# Mutations in a minibinder against a DUF1643 domain-containing protein

The starting design was a 70-residue minibinder that laid two helices against a DUF1643 domain-containing protein from Nostocales. All structures and outcomes described here were computed, and none came from measurement.

Target sequence: MEIKRYAEIDSTKKYRYLLGRKWDENLPQVTFVMLNPSTADDQKDDRTLTRCITFAKSWGYGSLEVVNLFAYRATDPDKLFQINDPVGSENNTWIQLAINRADLIIVAWGGNKYPTLKNRNAEVLSLISSLGKTLYSLGKLTADGHPRHPVRLSSSTERKPFIGLHHSNI

Starting binder sequence: SEEAERQDRRDMATIRELENMALAVAGMQQEAAGSGDEETKRMLASMYKDVMQALTDALHLRRAHEAAAQ

Predicted structure:
């Protein structure tokens, strides 16, 4: 089974706006909204992407796309605080495009101080909400109310509706 | 260069205009969702698809302009 692979990376290589994998064109597509990209590109998978593919296949999906709150490529998210523009000039646009193509949207950017940097989680939630789409998280939220990152979750973790901003962990 | 910077500003202005258009059409789709006006719903869906394609084209054109300026 051949996997179609693609990515949208800016000319400086510092920003990855979109990453895609397609293994069955007859099945629906899921979009994951995570924190920021690390090492994956059009050719190379990382551990996080491998987990996302496993989830998508288990749910009966044939493709996935990944977008992020911040498009700046960094393995260590503390670097997002150290640069002038962690979001990237095209990021909102690529998010809109990926949400438009999605049959399911999973938010999975993790907790801690990172998703609220520059009010970014709220900005992206507002953008997606204005497009009229329903969001899901992977299981329960983190203690501080954020959707969990996929890498350490069991493959049997269920999708749950995500209710948006300003809620405590319920 | 100054010319390359002016082109990039024009490219980004086009992208932002298309983004705003997409949001406006999506808002109209949400307002029409509870109606029985299927012709309007179909027209709005077609408009949204066209705007999304134009947005994709604008992003790729900007990348091409960046490459030409190198």
């Amino acid at each position: 089974m051949e996997i179609k692979r693609y990515a949208e990376i800016d000319s400086t290589k510092k920003y990855r706006y979109l990453l895609g994998r397609k293994w069955d064109e007859n099945l629906p597509q899921v979009t994951f909204v995570m924190l920021n990209p690390s090492t994956a590109d059009d050719q190379k998978d990382d551990r996080t992407l491998t987990r996302c593919i496993t989830f998508a296949k288990s749910w009966g999906y044939g493709s996935l796309e990944v977008v992020n709150l911040f498009a700046y490529r960094a393995t260590d998210p503390d670097k997002l605080f150290q640069i002038n523009d962690p979001v990237g000039s095209e990021n909102n646009t690529w998010i809109q495009l990926a949400i438009n193509r999605a049959d399911l949207i999973i938010v999975a950017w993790g907790g801690n101080k990172y998703p609220t940097l520059k009010n970014r989680n709220a900005e992206v939630l507002s953008l997606i909400s204005s497009l009229g789409k329903t969001l899901y998280s992977l299981g329960k939220l983190t203690a501080d109310g954020h959707p969990r990152h996929p890498v350490r979750l069991s493959s049997s973790t269920e999708r749950k509706p995500f209710i948006g901003l300003h809620h405590s962990n319920i | 260069s100054e010319e390359a910077e002016r082109q990039d500003r024009r490219d980004m202005a086009t992208i932002r205009e298309l983004e705003n258009m997409a949001l406006a059409v999506a808002g109209m789709q949400q307002e029409a969702a509870g109606s029985g006006d299927e012709e309007t719903k179909r027209m709005l869906a077609s408009m949204y698809k066209d705007v999304m394609q134009a947005l994709t084209d604008a992003l790729h054109l900007r990348r091409a302009h960046e490459a030409a300026a190198q």

Along the binder's first helix, Met12 rested on target Ser89, Ile15 and Glu19 met target Thr93, and Ala26 and Gln30 reached target Leu131 and Gly132. On the second helix, Tyr48 and Met52 lay against target Asn100, Leu55 against Thr93, and Leu59 against Glu90, Thr93 and Trp94. Binder Arg62 and Arg63 both formed salt bridges with target Glu90. This design served as the first baseline, the best design so far against which a round was compared.

## 1. Positions 15 and 62

Mutating binder isoleucine 15 to valine and arginine 62 to leucine sent computed binding sharply down. Ile15 had touched target Thr93, while Arg62 had hydrogen-bonded to target Ser89 and paired with Glu90. Leucine can supply neither polar interaction, a plausible cause, but the variant could not be placed reliably and the round did not separate the mutations.

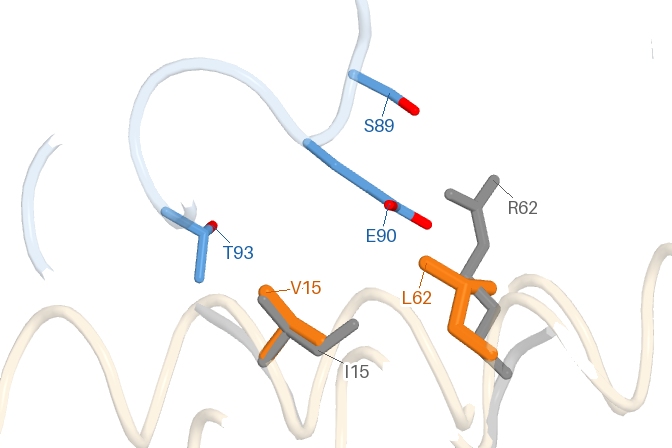
Arginine 62 to leucine and isoleucine 15 to valine on the baseline pose, with old side chains gray, new ones orange, and target Ser89, Glu90 and Thr93 blue. Each close-up shows one of several predicted models, with close polar atoms joined by dashes; the text counts only contacts that most of the models share.

## 2. Positions 59 and 62

With leucine 59 changed to histidine and arginine 62 to tyrosine, computed binding fell steeply. The binder sat differently: His59 lay on target Asn100 and Arg101, away from the leucine's site at Glu90, Thr93 and Trp94, and Tyr62 found no lasting partner. Losing a hydrophobic contact and a salt bridge together may have undone the original placement.

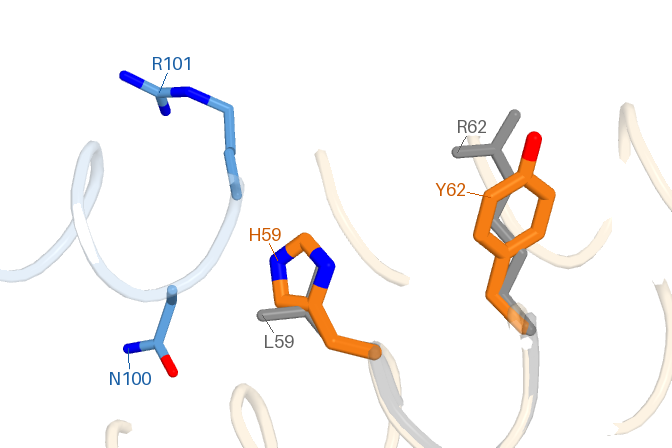
Leucine 59 to histidine and arginine 62 to tyrosine, with the old binder laid onto the new pose and target Asn100 and Arg101 shown.

## 3. Position 22

Computed binding went up when alanine 22 was mutated to serine, and this variant became the baseline. The alanine had only grazed target Gln96, whereas serine hydrogen-bonded to it, and binder Met52 also gained contact with Gln96. A small hydroxyl group probably suited this spot because it could engage the target's amide without crowding it.

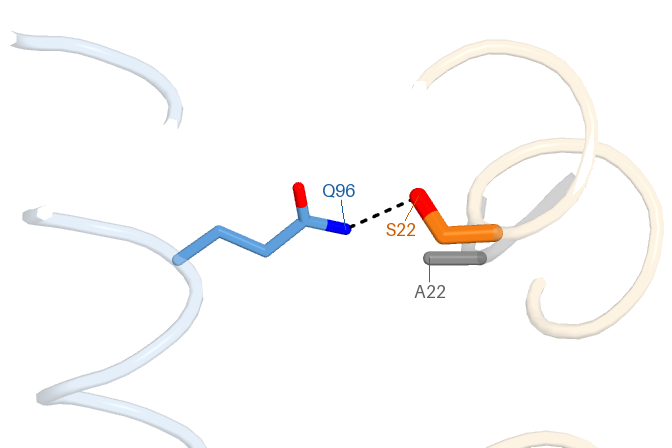
Alanine 22 to serine beside target Gln96.

## 4. Positions 55 and 67

Leucine 55 to methionine, together with alanine 67 to glutamate, raised computed binding, and both were carried forward. Met55 kept the leucine's contact with target Thr93 and also reached Gln96. Position 67 had no stable target contact before or after, so the longer, flexible methionine was the likelier contributor, although it was not tested alone.

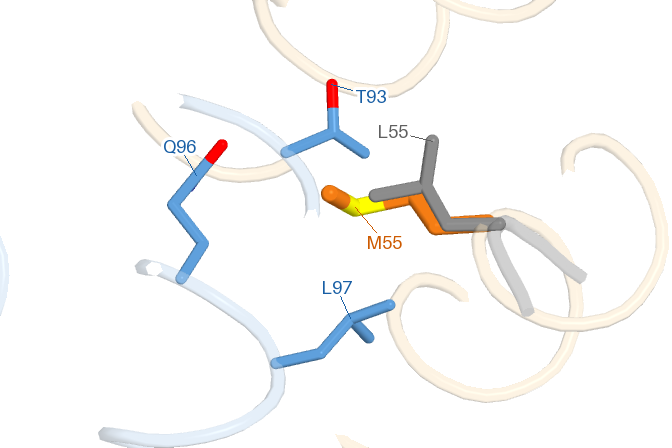
Leucine 55 to methionine with target Thr93, Gln96 and Leu97.

## 5. Position 60

Changing histidine 60 to methionine left computed binding about level, and the baseline stood. There, His60 only brushed target Glu8 and Trp94. Methionine settled against the Trp94 ring, a reasonable nonpolar pairing that brought no evident benefit.

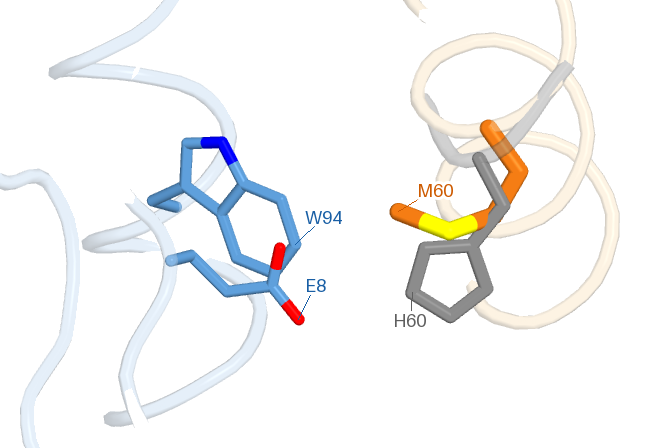
Histidine 60 to methionine near target Glu8 and Trp94.

## 6. Positions 59 and 62

The combination of leucine 59 to glycine and arginine 62 to leucine drove computed binding far down. No dependable pose emerged. Glycine removed the side chain that had covered target Glu90, Thr93 and Trp94, and it tends to loosen helices, while Leu62 lacked the arginine's polar links to target Ser89 and Glu90. Either loss could have contributed.

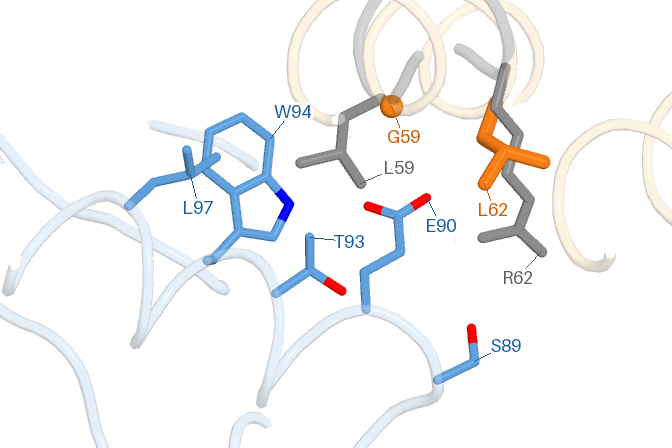
Leucine 59 to glycine and arginine 62 to leucine on the baseline pose, with target Ser89, Glu90, Thr93, Trp94 and Leu97.

## 7. Positions 59 and 60

After leucine 59 was mutated to phenylalanine and histidine 60 to aspartate, computed binding dropped heavily. The binder's placement became uncertain, so causes could only be inferred. The ring may have been too bulky for the leucine's site at target Thr93 and Trp94, and aspartate may have been repelled by target Glu8.

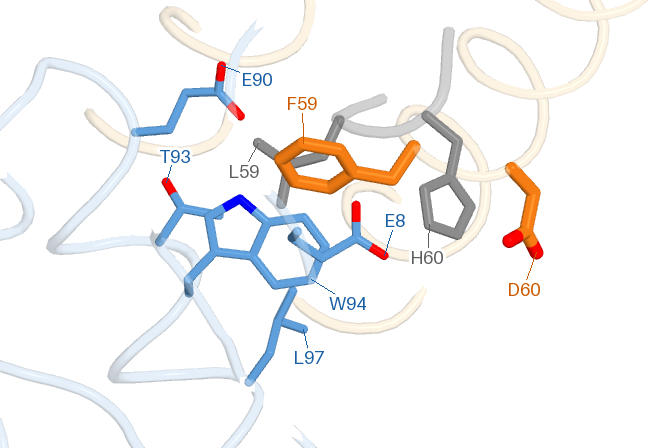
Leucine 59 to phenylalanine and histidine 60 to aspartate, with target Glu8, Glu90, Thr93, Trp94 and Leu97.

## 8. Position 62

Arginine 62 to proline was enough to take computed binding far below the baseline. The variant had no reliable pose. Proline could not replace the bonds to target Ser89 and Glu90, and because it lacks a backbone amide hydrogen, it may also have distorted the second helix.

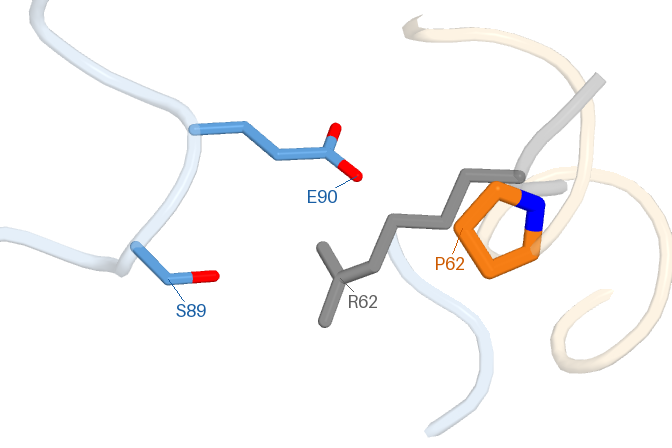
Arginine 62 to proline on the baseline pose, beside target Ser89 and Glu90.

## 9. Position 63

On mutation of arginine 63 to methionine, computed binding went down by a large margin. In this baseline Arg63 lightly touched target Ile9 and Trp94, whereas methionine lay against Tyr17 and Trp94. Meanwhile, binder Met12 and Arg16 lost their contacts with target Ser89, and binder Ala26 left target Leu131. The new packing may have come at the cost of the first helix's fit.

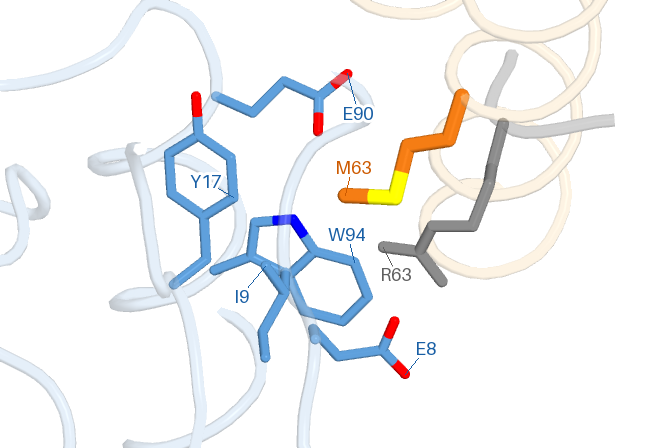
Arginine 63 to methionine among target Glu8, Ile9, Tyr17, Glu90 and Trp94.

## 10. Positions 15 and 62

Isoleucine 15 to valine with arginine 62 to lysine made little difference to computed binding, and neither was kept. Val15 still touched target Thr93, and Lys62 preserved the salt bridge with target Glu90 without bonding to Ser89. Binder Tyr48 and Gln70 gained hydrogen bonds to target Gln96 and the Ser11 backbone, respectively. Since valine was tolerated here, the fall in round 1 probably reflected the lost charge at position 62.

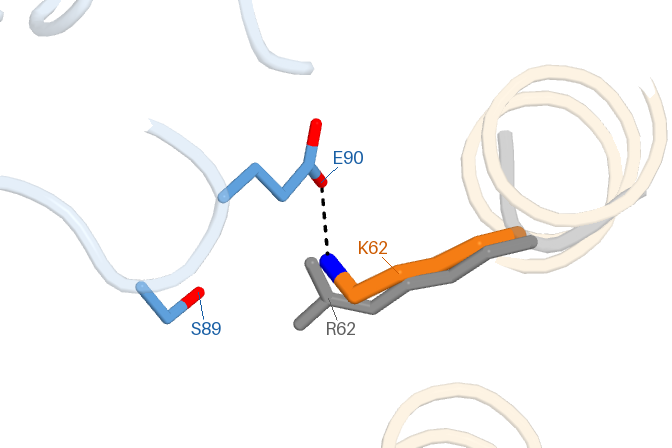
Arginine 62 to lysine with target Ser89 and Glu90.

## 11. Positions 48 and 67

Tyrosine 48 was changed to methionine and glutamate 67 to threonine, and computed binding rose, giving a new baseline. Met48 kept the tyrosine's contact with target Asn100 but not with Leu131. Binder Leu23 now lay on target Ser130 and Leu131, and binder Glu19 reached target Gln96. Removing the ring may have let the first helix settle closer, though an effect of Thr67, which also lacked a lasting contact, was not excluded.

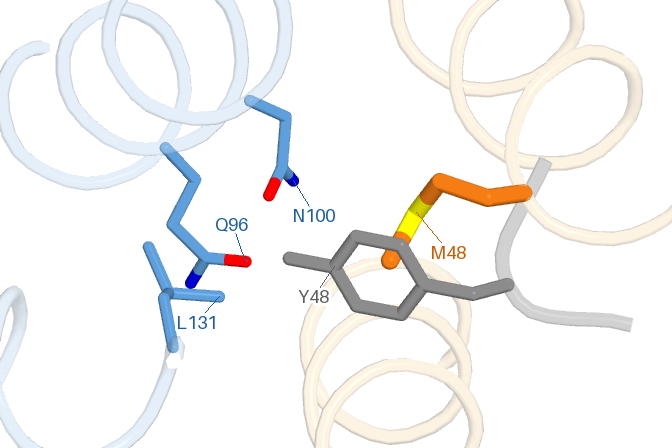
Tyrosine 48 to methionine with target Gln96, Asn100 and Leu131.

## 12. Positions 19 and 63

Pairing glutamate 19 to phenylalanine with arginine 63 to valine lowered computed binding greatly. No trustworthy pose remained. Glu19 had hydrogen-bonded to target Thr93 and touched Gln96, while Arg63 in this baseline had lain along target Asp10 and Ser11 and paired with Glu90. The nonpolar replacements presumably cost each helix a polar attachment.

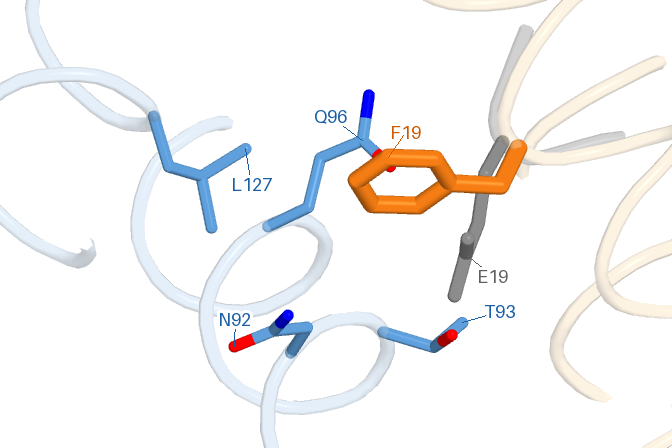
Glutamate 19 to phenylalanine with target Asn92, Thr93, Gln96 and Leu127.

## 13. Positions 23 and 52

With leucine 23 mutated to phenylalanine and methionine 52 to aspartate, computed binding held roughly steady, and the baseline was retained. Phe23 kept target Ser130 and Leu131 and added Gln96 and Leu127. Asp52 stayed against target Leu97 and Asn100 and hydrogen-bonded to the latter. Binder Arg63 traded target Asp10 and Ser11 for a salt bridge with Glu8, so gains and losses may have balanced.

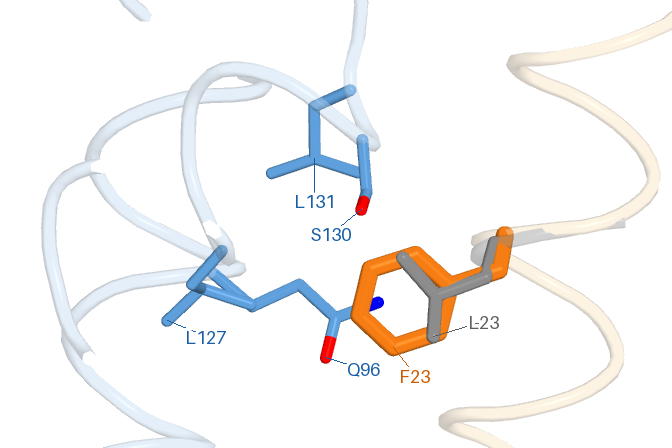
Leucine 23 to phenylalanine with target Gln96, Leu127, Ser130 and Leu131.

## 14. Positions 22 and 59

Serine 22 to leucine and leucine 59 to tyrosine brought computed binding down sharply. Leu22 lost the serine's hydrogen bonds to target Gln96 and Asn100 and only skimmed the surface. Tyr59 hydrogen-bonded to target Thr93 but left Trp94, which binder Thr56 now touched. Binder Ile15 and Glu19 both lost their hold on Thr93, suggesting that one or both larger side chains displaced the first helix.

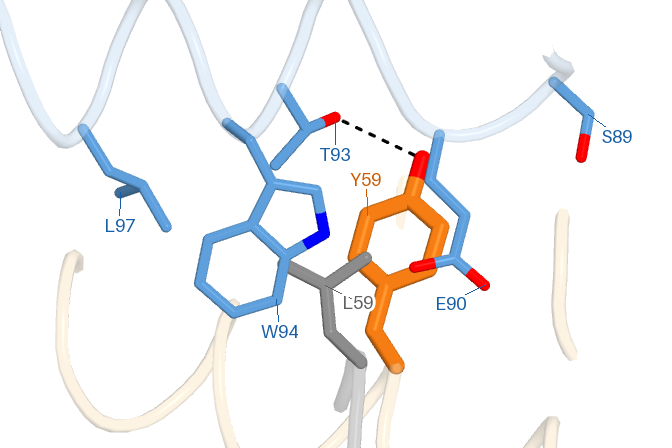
Leucine 59 to tyrosine with target Ser89, Glu90, Thr93, Trp94 and Leu97.

## 15. Position 52

Tested alone, methionine 52 to aspartate left computed binding essentially unchanged and was not adopted. Asp52 again kept target Leu97 and Asn100 and added a hydrogen bond to Asn100, with the same shift of binder Arg63 toward target Glu8. The cost of partly burying a charge may have offset the new bond. By comparison, Phe23 in round 13 appeared to have added little.

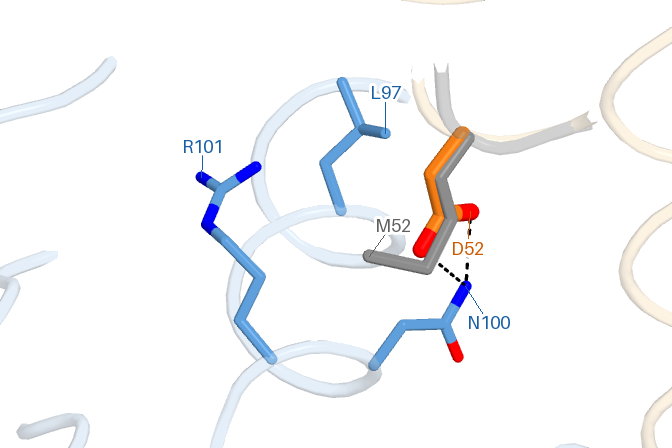
Methionine 52 to aspartate with target Leu97, Asn100 and Arg101.

## 16. Position 48

Mutating methionine 48 to valine moved computed binding neither clearly up nor down, so Met48 stayed. The shorter valine gave up the contact with target Asn100, which therefore seemed dispensable. This fitted the idea that any benefit at this position in round 11 came from removing tyrosine.

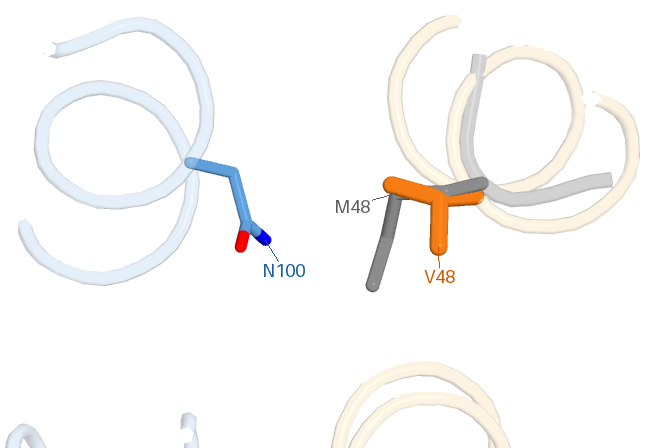
Methionine 48 to valine near target Asn100.

## 17. Positions 23 and 30

When leucine 23 was changed to asparagine and glutamine 30 to threonine, computed binding went down. Asn23 hydrogen-bonded to target Gln96 but left Ser130 and Leu131. Thr30 lost the glutamine's bond to the target Ser130 backbone and its contact with Gly132. Together the mutations probably loosened this end of the interface, and neither was kept.

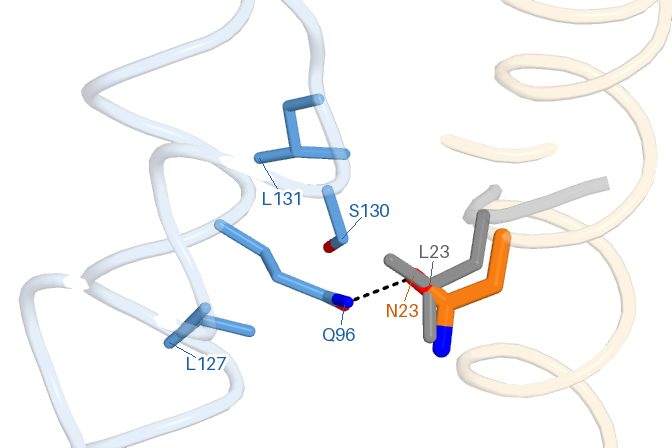
Leucine 23 to asparagine with target Gln96, Leu127, Ser130 and Leu131.

## The final design and what the predictions favored

The best design was the baseline set in round 11, with computed binding far above that of the start and a confidently predicted interface. It carried Ser22, Met48, Met55 and Thr67.

Final binder sequence: SEEAERQDRRDMATIRELENMSLAVAGMQQEAAGSGDEETKRMLASMMKDVMQAMTDALHLRRAHETAAQ

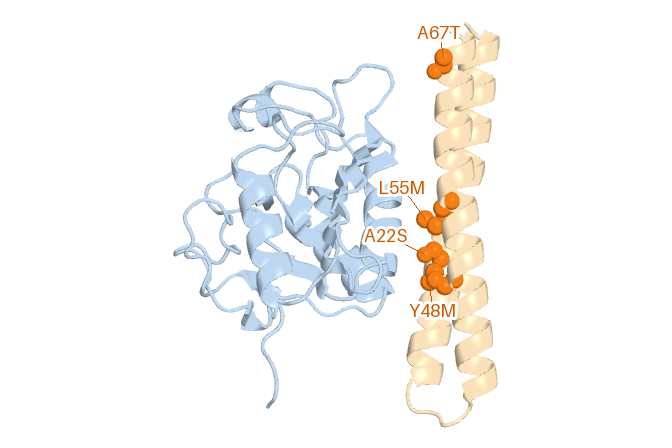
The final complex, with the target pale blue, the binder pale orange, and side chains that differ from the start as orange spheres.

On the binder's second helix, the predictions favored a positive charge at position 62, either arginine or lysine, facing target Glu90, with Arg63 beside it. They also favored leucine at 59 against target Thr93 and Trp94, although that residue was only ever replaced alongside another. Around target Gln96, Leu97 and Asn100, the preferred binder had a small hydrogen-bonding serine at 22 and, less certainly, a flexible methionine at 55. Its first helix was further held by Glu19 bonding to target Thr93, a hydrophobic residue at 23 against target Leu131, and Gln30 reaching the target backbone. Binder positions 15, 48, 52 and 60 allowed some variation.

The changes to avoid, on these predictions, were uncharged residues at 62 or 63 and proline within the second helix. Paired mutations also argued against glycine or rings at 59, a bulky residue at 22, phenylalanine at 19, aspartate at 60, and short polar residues at 23 and 30. Extra local contacts did not by themselves raise computed binding, and it fell when they came with a loss of the first helix's grip.